Nanobody edits against a bacterial RNase H type-1 domain-containing protein

Target sequence: MKLITFTDGGSRNNPGPAAIGVIIKNETGKTLAAYGEYIGTETNNTAEYMAVISALKKARELGADTVECYMDSLLVVEQMNRRWKVKEPHLQKLFVQTWNAAAQFKKATFTHVRREKNKEADAQVNKTLDRRH

Starting nanobody sequence: QVQLVESGGALVQPGGSLRLSCAASGFDIKNANMRWYRQAPGKEREWVAGISAYVGYPSYEDSVKGRFTISRDDARNTVYLQMNSLKPEDTAVYYCAADMFSLEIYLTFHLYWGQGTQVTVSS

This is the structural model for those sequences.
């Protein structure tokens, strides 16, 4: 089964109050999961990685063996496609977690999309942060 | 130095079984995403099965699901591919691969290959 994920992560003040947003769809475009989660005080890049990790775990729980991951983080996309080096130690740990989660799939792909094409995931982030104040 | 040595390839009849081994040296296999690939004559190399680093989650190509089982023995530093209900289309050279990283100044990825072992399924 192939699933398509849209993720977003963000913090206010960077670092600051941070949340993730996850949308998972099947091949026909039906939404199978839509959620946000507050993750405490974090940077934008940390939140973006944590959103992808959460999406990969959920997609596996839903029975996917192929996953196409879309996000508005060029950094995460380029690092997961091994085009950019991962220099920051805390991002290295998150990269390894993402890399291990991705290895559970026959195929996992990471593709950058512009923010206006990632609105549902962004909305989950904003809902989550707005609920906390 | 990193080295992967496959063994266990043989000629077997359809419906038979084989167990392939991939002995690793120069690194701990639990730190790598270990994979089996195969290449039939005149075809491109294709992924067959994988086992993830650390927790060891197995994954399989659709045509081998239920027939093949990947496993990892950390103490022997070896990955296995148990191949049951073999078919003529399983005939190929089977390769072990290690997808791993090192951390010196930067996180750097490495992909290492074994030399392969021949599996032939024929009457």
């Amino acid at each position: 089964m192939k699933l398509i994920t849209f993720t977003d992560g963000g913090s206010r003040n960077n670092p600051g109050p941070a949340a993730i947003g996850v949308i998972i769809k099947n091949e026909t475009g039906k939404t199978l999961a839509a959620y946000g989660e507050y993750i405490g005080t974090e940077t934008n890049n940390t939140a973006e990685y944590m959103a992808v990790i959460s999406a990969l775990k959920k997609a596996r729980e839903l029975g996917a063996d192929t996953v196409e991951c879309y996000m508005d983080s060029l950094l995460v996309v380029e690092q997961m496609n091994r085009r950019w080096k991962v220099k920051e130690p805390h991002l290295q740990k998150l990269f390894v977690q993402t890399w291990n989660a991705a290895a559970q799939f026959k195929k996992a792909t990471f593709t950058h999309v512009r923010r206006e094409k990632n609105k549902e995931a962004d909305a989950q982030v904003n809902k989550t942060l707005d609920r906390r104040h | 130095q990193v080295q992967l040595v496959e063994s266990g390839g043989a000629l077997v009849q359809p419906g038979g079984s084989l167990r392939l081994s991939c002995a690793a040296s120069g690194f701990d296999i639990k730190n790598a995403n270990m994979r089996w690939y195969r290449q039939a004559p005149g075809k491109e190399r294709e992924w067959v099965a994988g086992i993830s680093a650390y927790v060891g989650y197995p994954s399989y190509e659709d045509s081998v699901k239920g027939r093949f089982t990947i496993s990892r023995d950390d103490a022997r530093n070896t990955v296995y591919l148990q191949m049951n209900s073999l078919k003529p289309e399983d005939t190929a050279v089977y390769y072990c691969a290690a997808d791993m990283f090192s951390l010196e100044i930067y996180l750097t990825f490495h992909l290492y290959w074994g030399q392969g072992t021949q599996v032939t399924v024929s009457s």

Our site on this RNase H type-1 domain-containing protein centres on a helix spanning target Q92 to Q104, which mixes polar and hydrophobic side chains. Nearby target loops carry R82, V86 and several lysines. Every structure and outcome here comes from computation, and none from experiment. Numbering runs sequentially along each chain, and residues belong to the nanobody unless I assign them to the target. We compare each candidate with the baseline, the best design so far, beginning with a nanobody that has no reliable placement on the target.

1. We begin with Y57G in the CDR2 loop, which ranks lower. Glycine removes an aromatic ring and frees the backbone, but neither version docks reliably, so contacts cannot explain the loss.

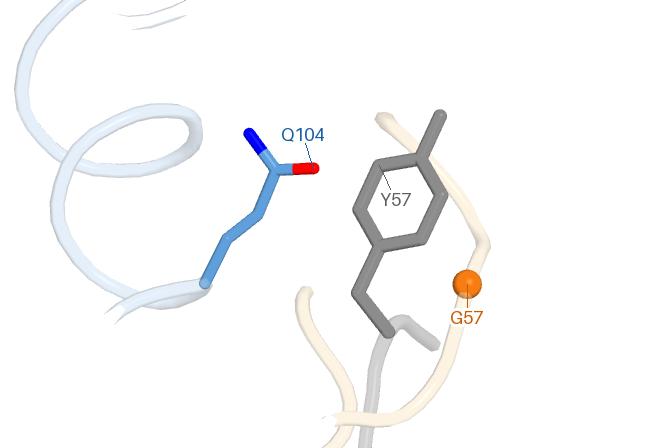
Y57G near target Q104, with the old side chain in gray, the new in orange and the target in blue. Each close-up shows one of several predicted models, with close polar atoms joined by dashes; a bond that most other predictions lack is treated as absent in the text.

2. Next door, P58S leaves the ranking about level. Serine relaxes proline's backbone constraint, yet the placement remains uncertain, and we keep proline.

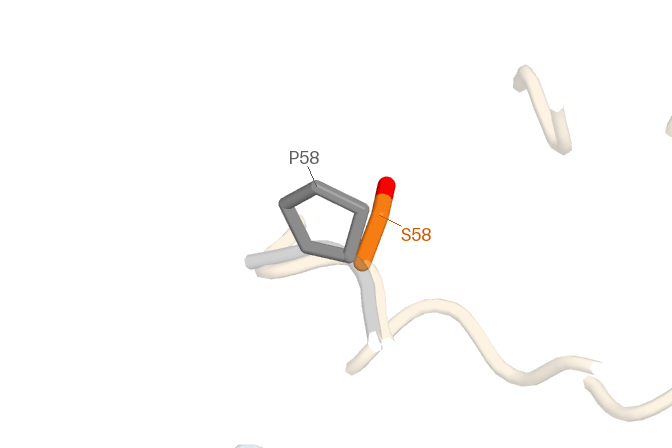
P58S, with no target residue near enough to draw.

3. In CDR3, D99L is computed to be unfavorable. A hydrophobic side chain replaces a short acid, with no dependable pose to tell us why that hurts.

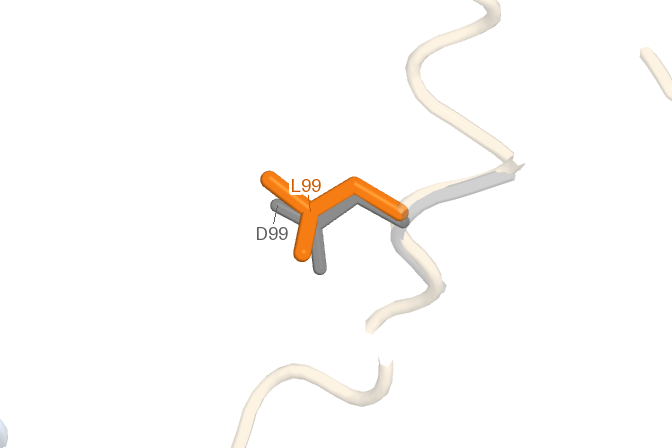
D99L, with the old binder laid onto the new pose and no target residue in range.

4. At the same position, D99E ranks higher. The nanobody now has a credible placement, with E99 grazing target W99. Glutamate keeps the charge and adds one carbon, so reach may matter, although this faint contact explains little. D99E enters the baseline.

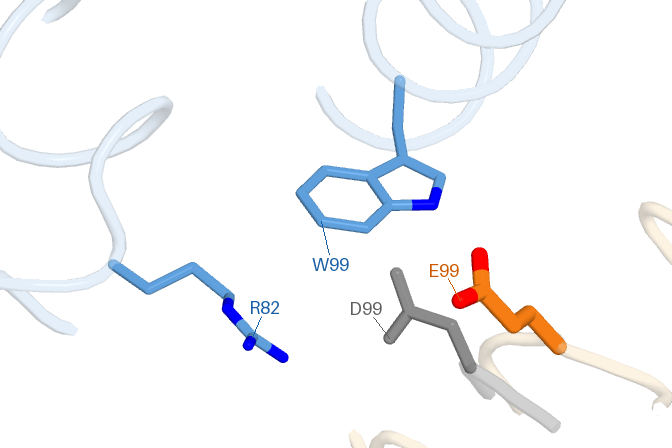
D99E beside target R82 and W99.

5. With N33Y/S52L/A53H, across CDR1 and CDR2, the modelled interface deteriorates sharply. In the baseline, N33 hydrogen-bonds to target N100 and rests against target A103, S52 meets target A103 and Q104, and A53 brushes target N100. All three grow, and the pose becomes unreliable. Crowding is plausible, but we cannot blame any single edit.

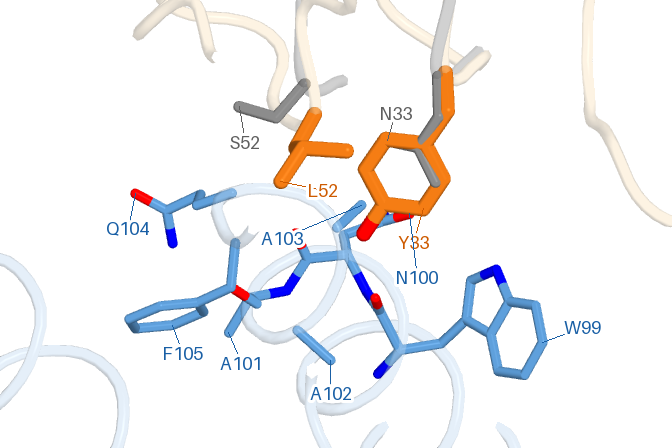
N33Y and S52L laid onto the earlier pose, beside target W99 through F105.

6. Back in CDR3, F101L is predicted to destabilize the complex. F101 lies against target F95 and W99, whereas the leucine candidate has no trustworthy placement. Leucine may fit this aromatic patch less well in the present background.

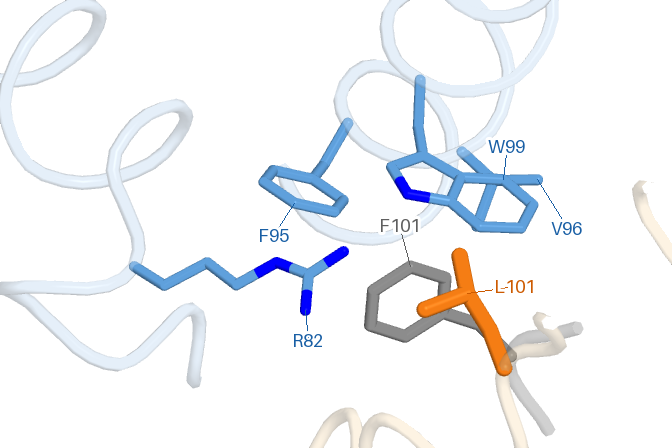
F101L with target R82, F95, V96 and W99.

7. F101I ranks about the same as the baseline. Isoleucine keeps contact with target F95 and W99 and adds target V96, while the nanobody's F109 reaches target F95. An aromatic ring therefore seems dispensable here, but without a gain we retain F101.

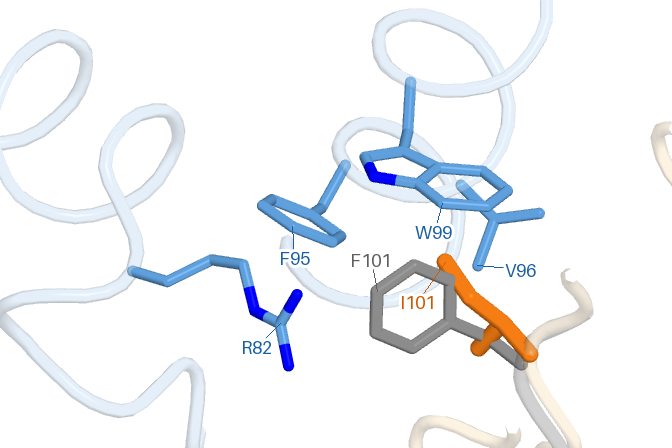
F101I with target R82, F95, V96 and W99.

8. The CDR3 edit L107H is expected to give a much weaker binder. L107 nestles against target V86, Q92 and F95; with histidine, the docking becomes uncertain. A polar ring probably suits this largely hydrophobic spot poorly.

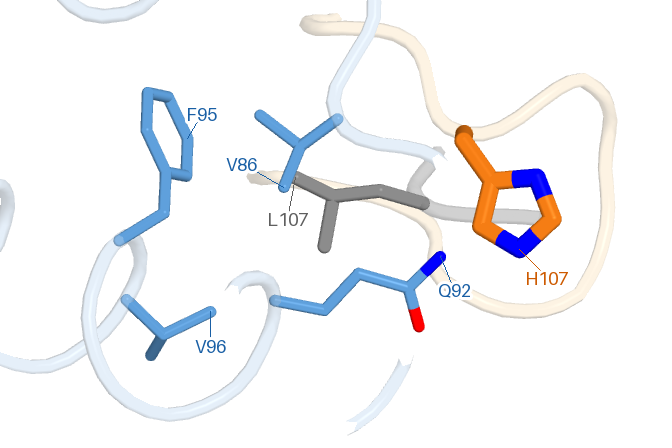
L107H among target V86, Q92, F95 and V96.

9. Y57W/S59Q/L103Q ranks far lower. Beforehand, Y57 leans on target R60 and Q104, S59 skims target A103 and Q104, and L103 meets target Q92. Afterward, there is no reliable pose. Added bulk in CDR2 or lost hydrophobicity in CDR3 could be responsible, and we cannot separate them.

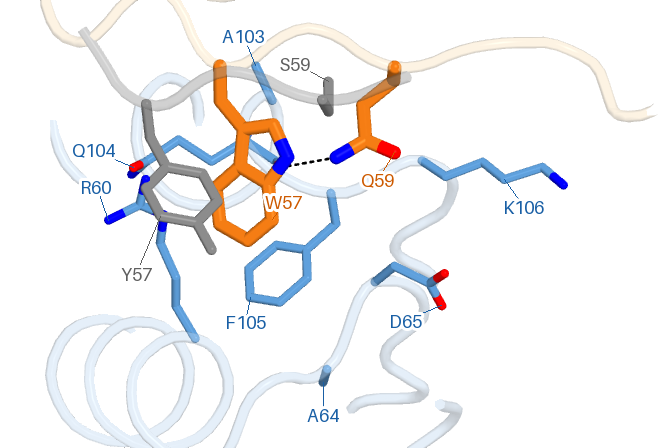
Y57W and S59Q near target R60, D65, A103, Q104 and K106.

10. With Y57Q, the modelled interface improves. Glutamine keeps the contact with target Q104 but gives up target R60, while Y106 in CDR3 settles against target K85 and K87. That distant gain suggests a change in how the nanobody sits. We carry Y57Q forward.

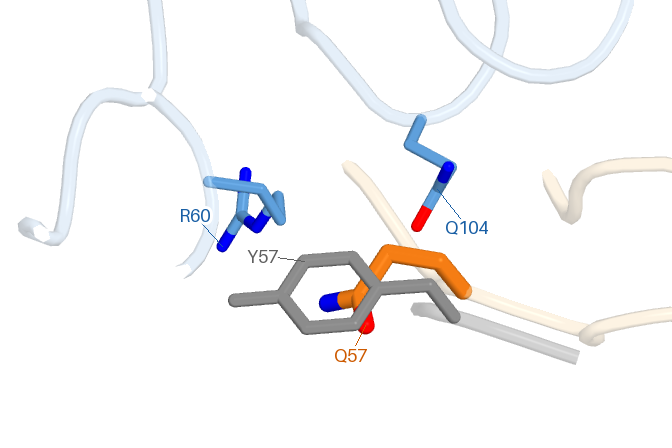
Y57Q beside target R60 and Q104.

11. E104G, in CDR3, is predicted to stabilize the complex. The glutamate has no persistent partner, whereas G104 and its neighbour I105 both hydrogen-bond through their backbones to target Q92. E99 also gains a hydrogen bond to target W99, and F101 reaches target V96. Glycine's flexibility probably lets the loop fit closer, and it joins the baseline.

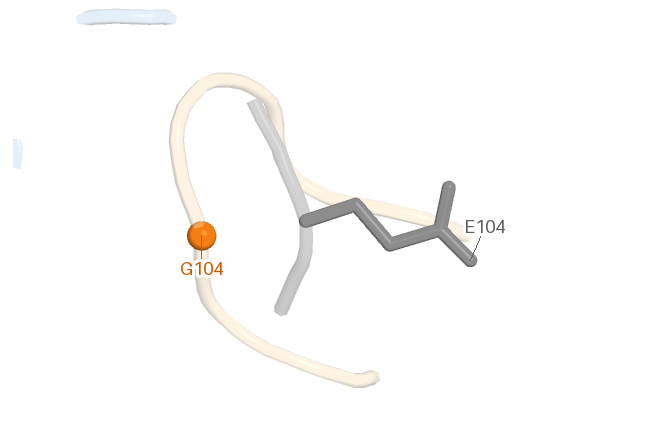
E104G, with no target residue within drawing distance.

12. The reversion E99D is computed to be strongly unfavorable. Aspartate still hydrogen-bonds to target W99, and even adds packing there and a salt bridge to target R82. Other contacts appear too, but N33 loses its hydrogen bond to target N100, and S52 leaves target A103 and Q104. The shorter acid may satisfy its own partners by pulling the other loops out of position.

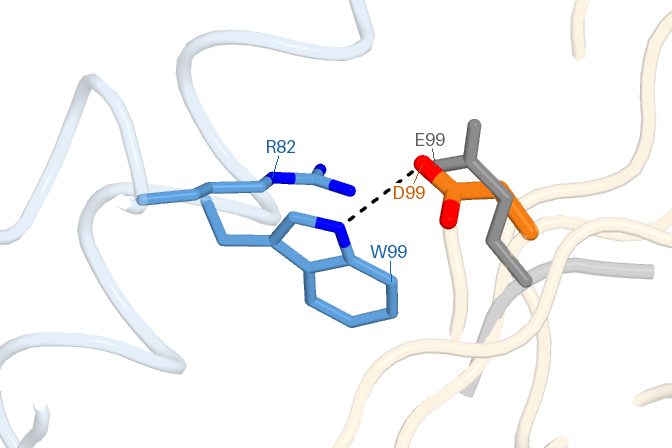
E99D beside target R82 and W99.

13. G104Q ranks far below the baseline. Glutamine finds no lasting contact, and the backbone bond from this position to target Q92 disappears. So do E99's bond to target W99 and F101's contact with target V96, suggesting a disturbance along the loop.

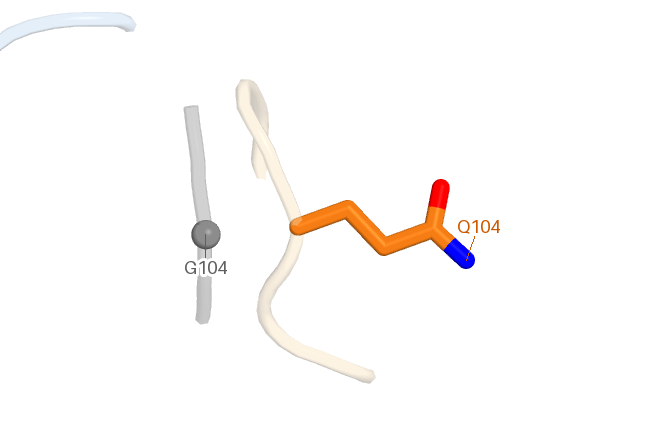
G104Q, with no target residue close enough to show.

14. G104T is expected to make a weaker binder. The bonds from position 104 to target Q92 and from E99 to target W99 vanish again, along with L107's backbone bond to target V86. Three different side chains now trail glycine, which points to a need for backbone freedom or minimal size.

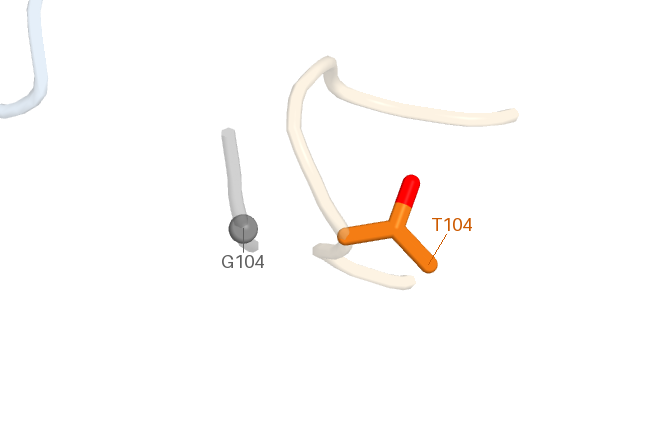
G104T, with no target residue in range.

15. Further along CDR3, F109E is computed to be unfavorable. The ring's contact with target R82 becomes a salt bridge, and E99 also pairs with that arginine and rests against target W99. Stripping water from two nearby acids may cost more than their salt bridges return.

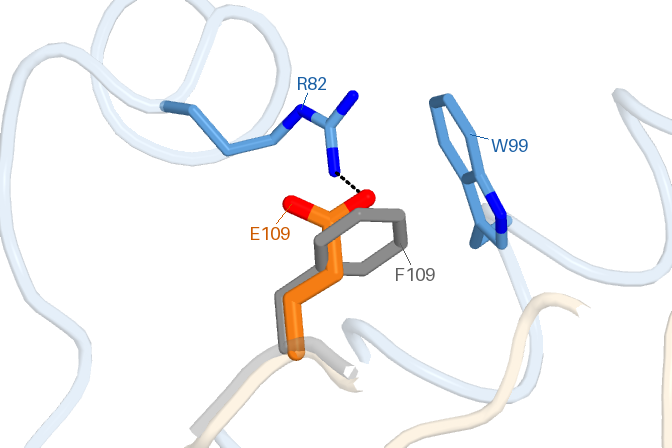
F109E beside target R82 and W99.

16. V55D/Q57G/F101L ranks higher and becomes the baseline. In CDR2, position 55 still only grazes target Q104, and glycine lightens the contacts that Q57 by now makes with target R60 and Q104. L101 keeps phenylalanine's partners, target F95, V96 and W99. S52 gains a hydrogen bond to the backbone of target N100, and A53 and Y54 close against that residue, although L107 loses its packing against target V86. CDR2 may be seating better, but no edit can take sole credit. Notice that G57 and L101 each rank lower when introduced alone in earlier backgrounds, so context appears to matter.

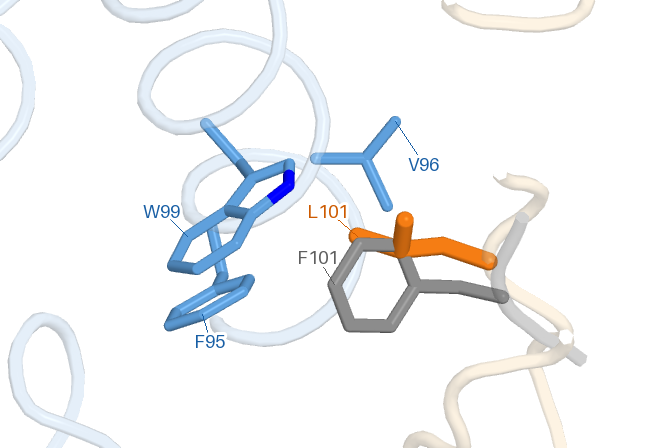
F101L against target F95, V96 and W99.

17. With N33M in CDR1, the modelled interface deteriorates greatly. Methionine touches target W99 and A103 but forfeits the hydrogen bond to target N100. Although E99 gains a salt bridge to target R82, S52 and A53 lose their packing against the helix. A short polar side chain seems to fit better here.

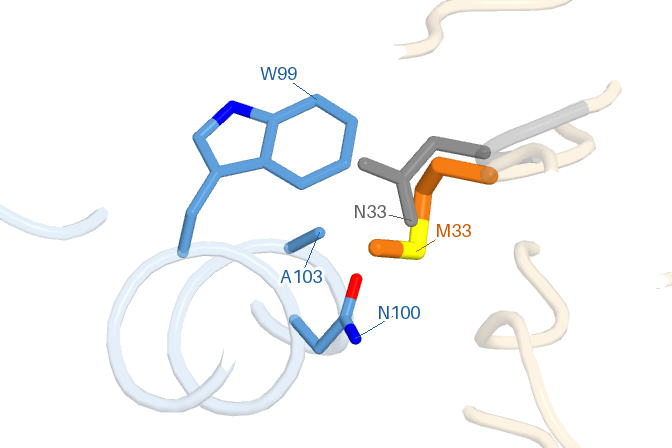
N33M beside target W99, N100 and A103.

The best design is candidate 16, which carries V55D/Y57G/D99E/F101L/E104G. It ranks far higher than the start, and its interface is predicted with confidence.

Final sequence: QVQLVESGGALVQPGGSLRLSCAASGFDIKNANMRWYRQAPGKEREWVAGISAYDGGPSYEDSVKGRFTISRDDARNTVYLQMNSLKPEDTAVYYCAAEMLSLGIYLTFHLYWGQGTQVTVSS

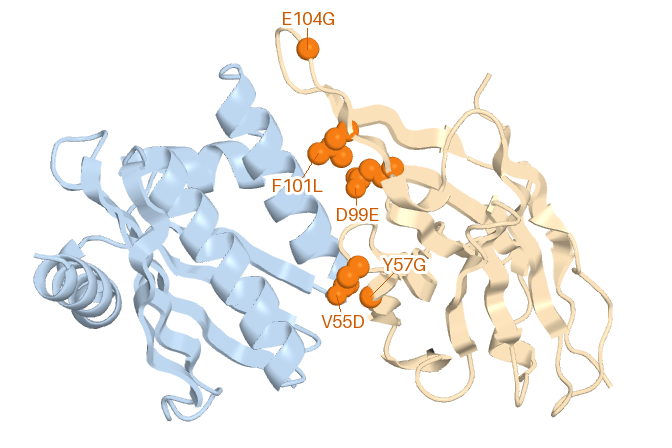
The whole final complex, with the target pale blue, the nanobody pale orange and side chains that differ from the start as orange spheres.

So what does this target want? In CDR3, the predictions favor hydrophobic side chains at 101, 107 and 109, which together cover target F95, V96 and W99. They favor glutamate at 99, reaching target W99, and glycine at 104, where the backbone bonds to target Q92. Around target N100 to Q104, they favor the amide of N33 and compact residues at 52 and 53, though those two are tested only within a combination. Position 57 can do without a ring in a suitable background. The framework adds modelled salt bridges, from D62 to target K106 and from K65 to target D65, which no edit tests.

The predictions argue against side chains at 104, histidine at 107, methionine at 33, and shortening the acid at 99 or adding one at 109. A new salt bridge is no guarantee of a better ranking, so judge each edit by its effect on the whole modelled interface.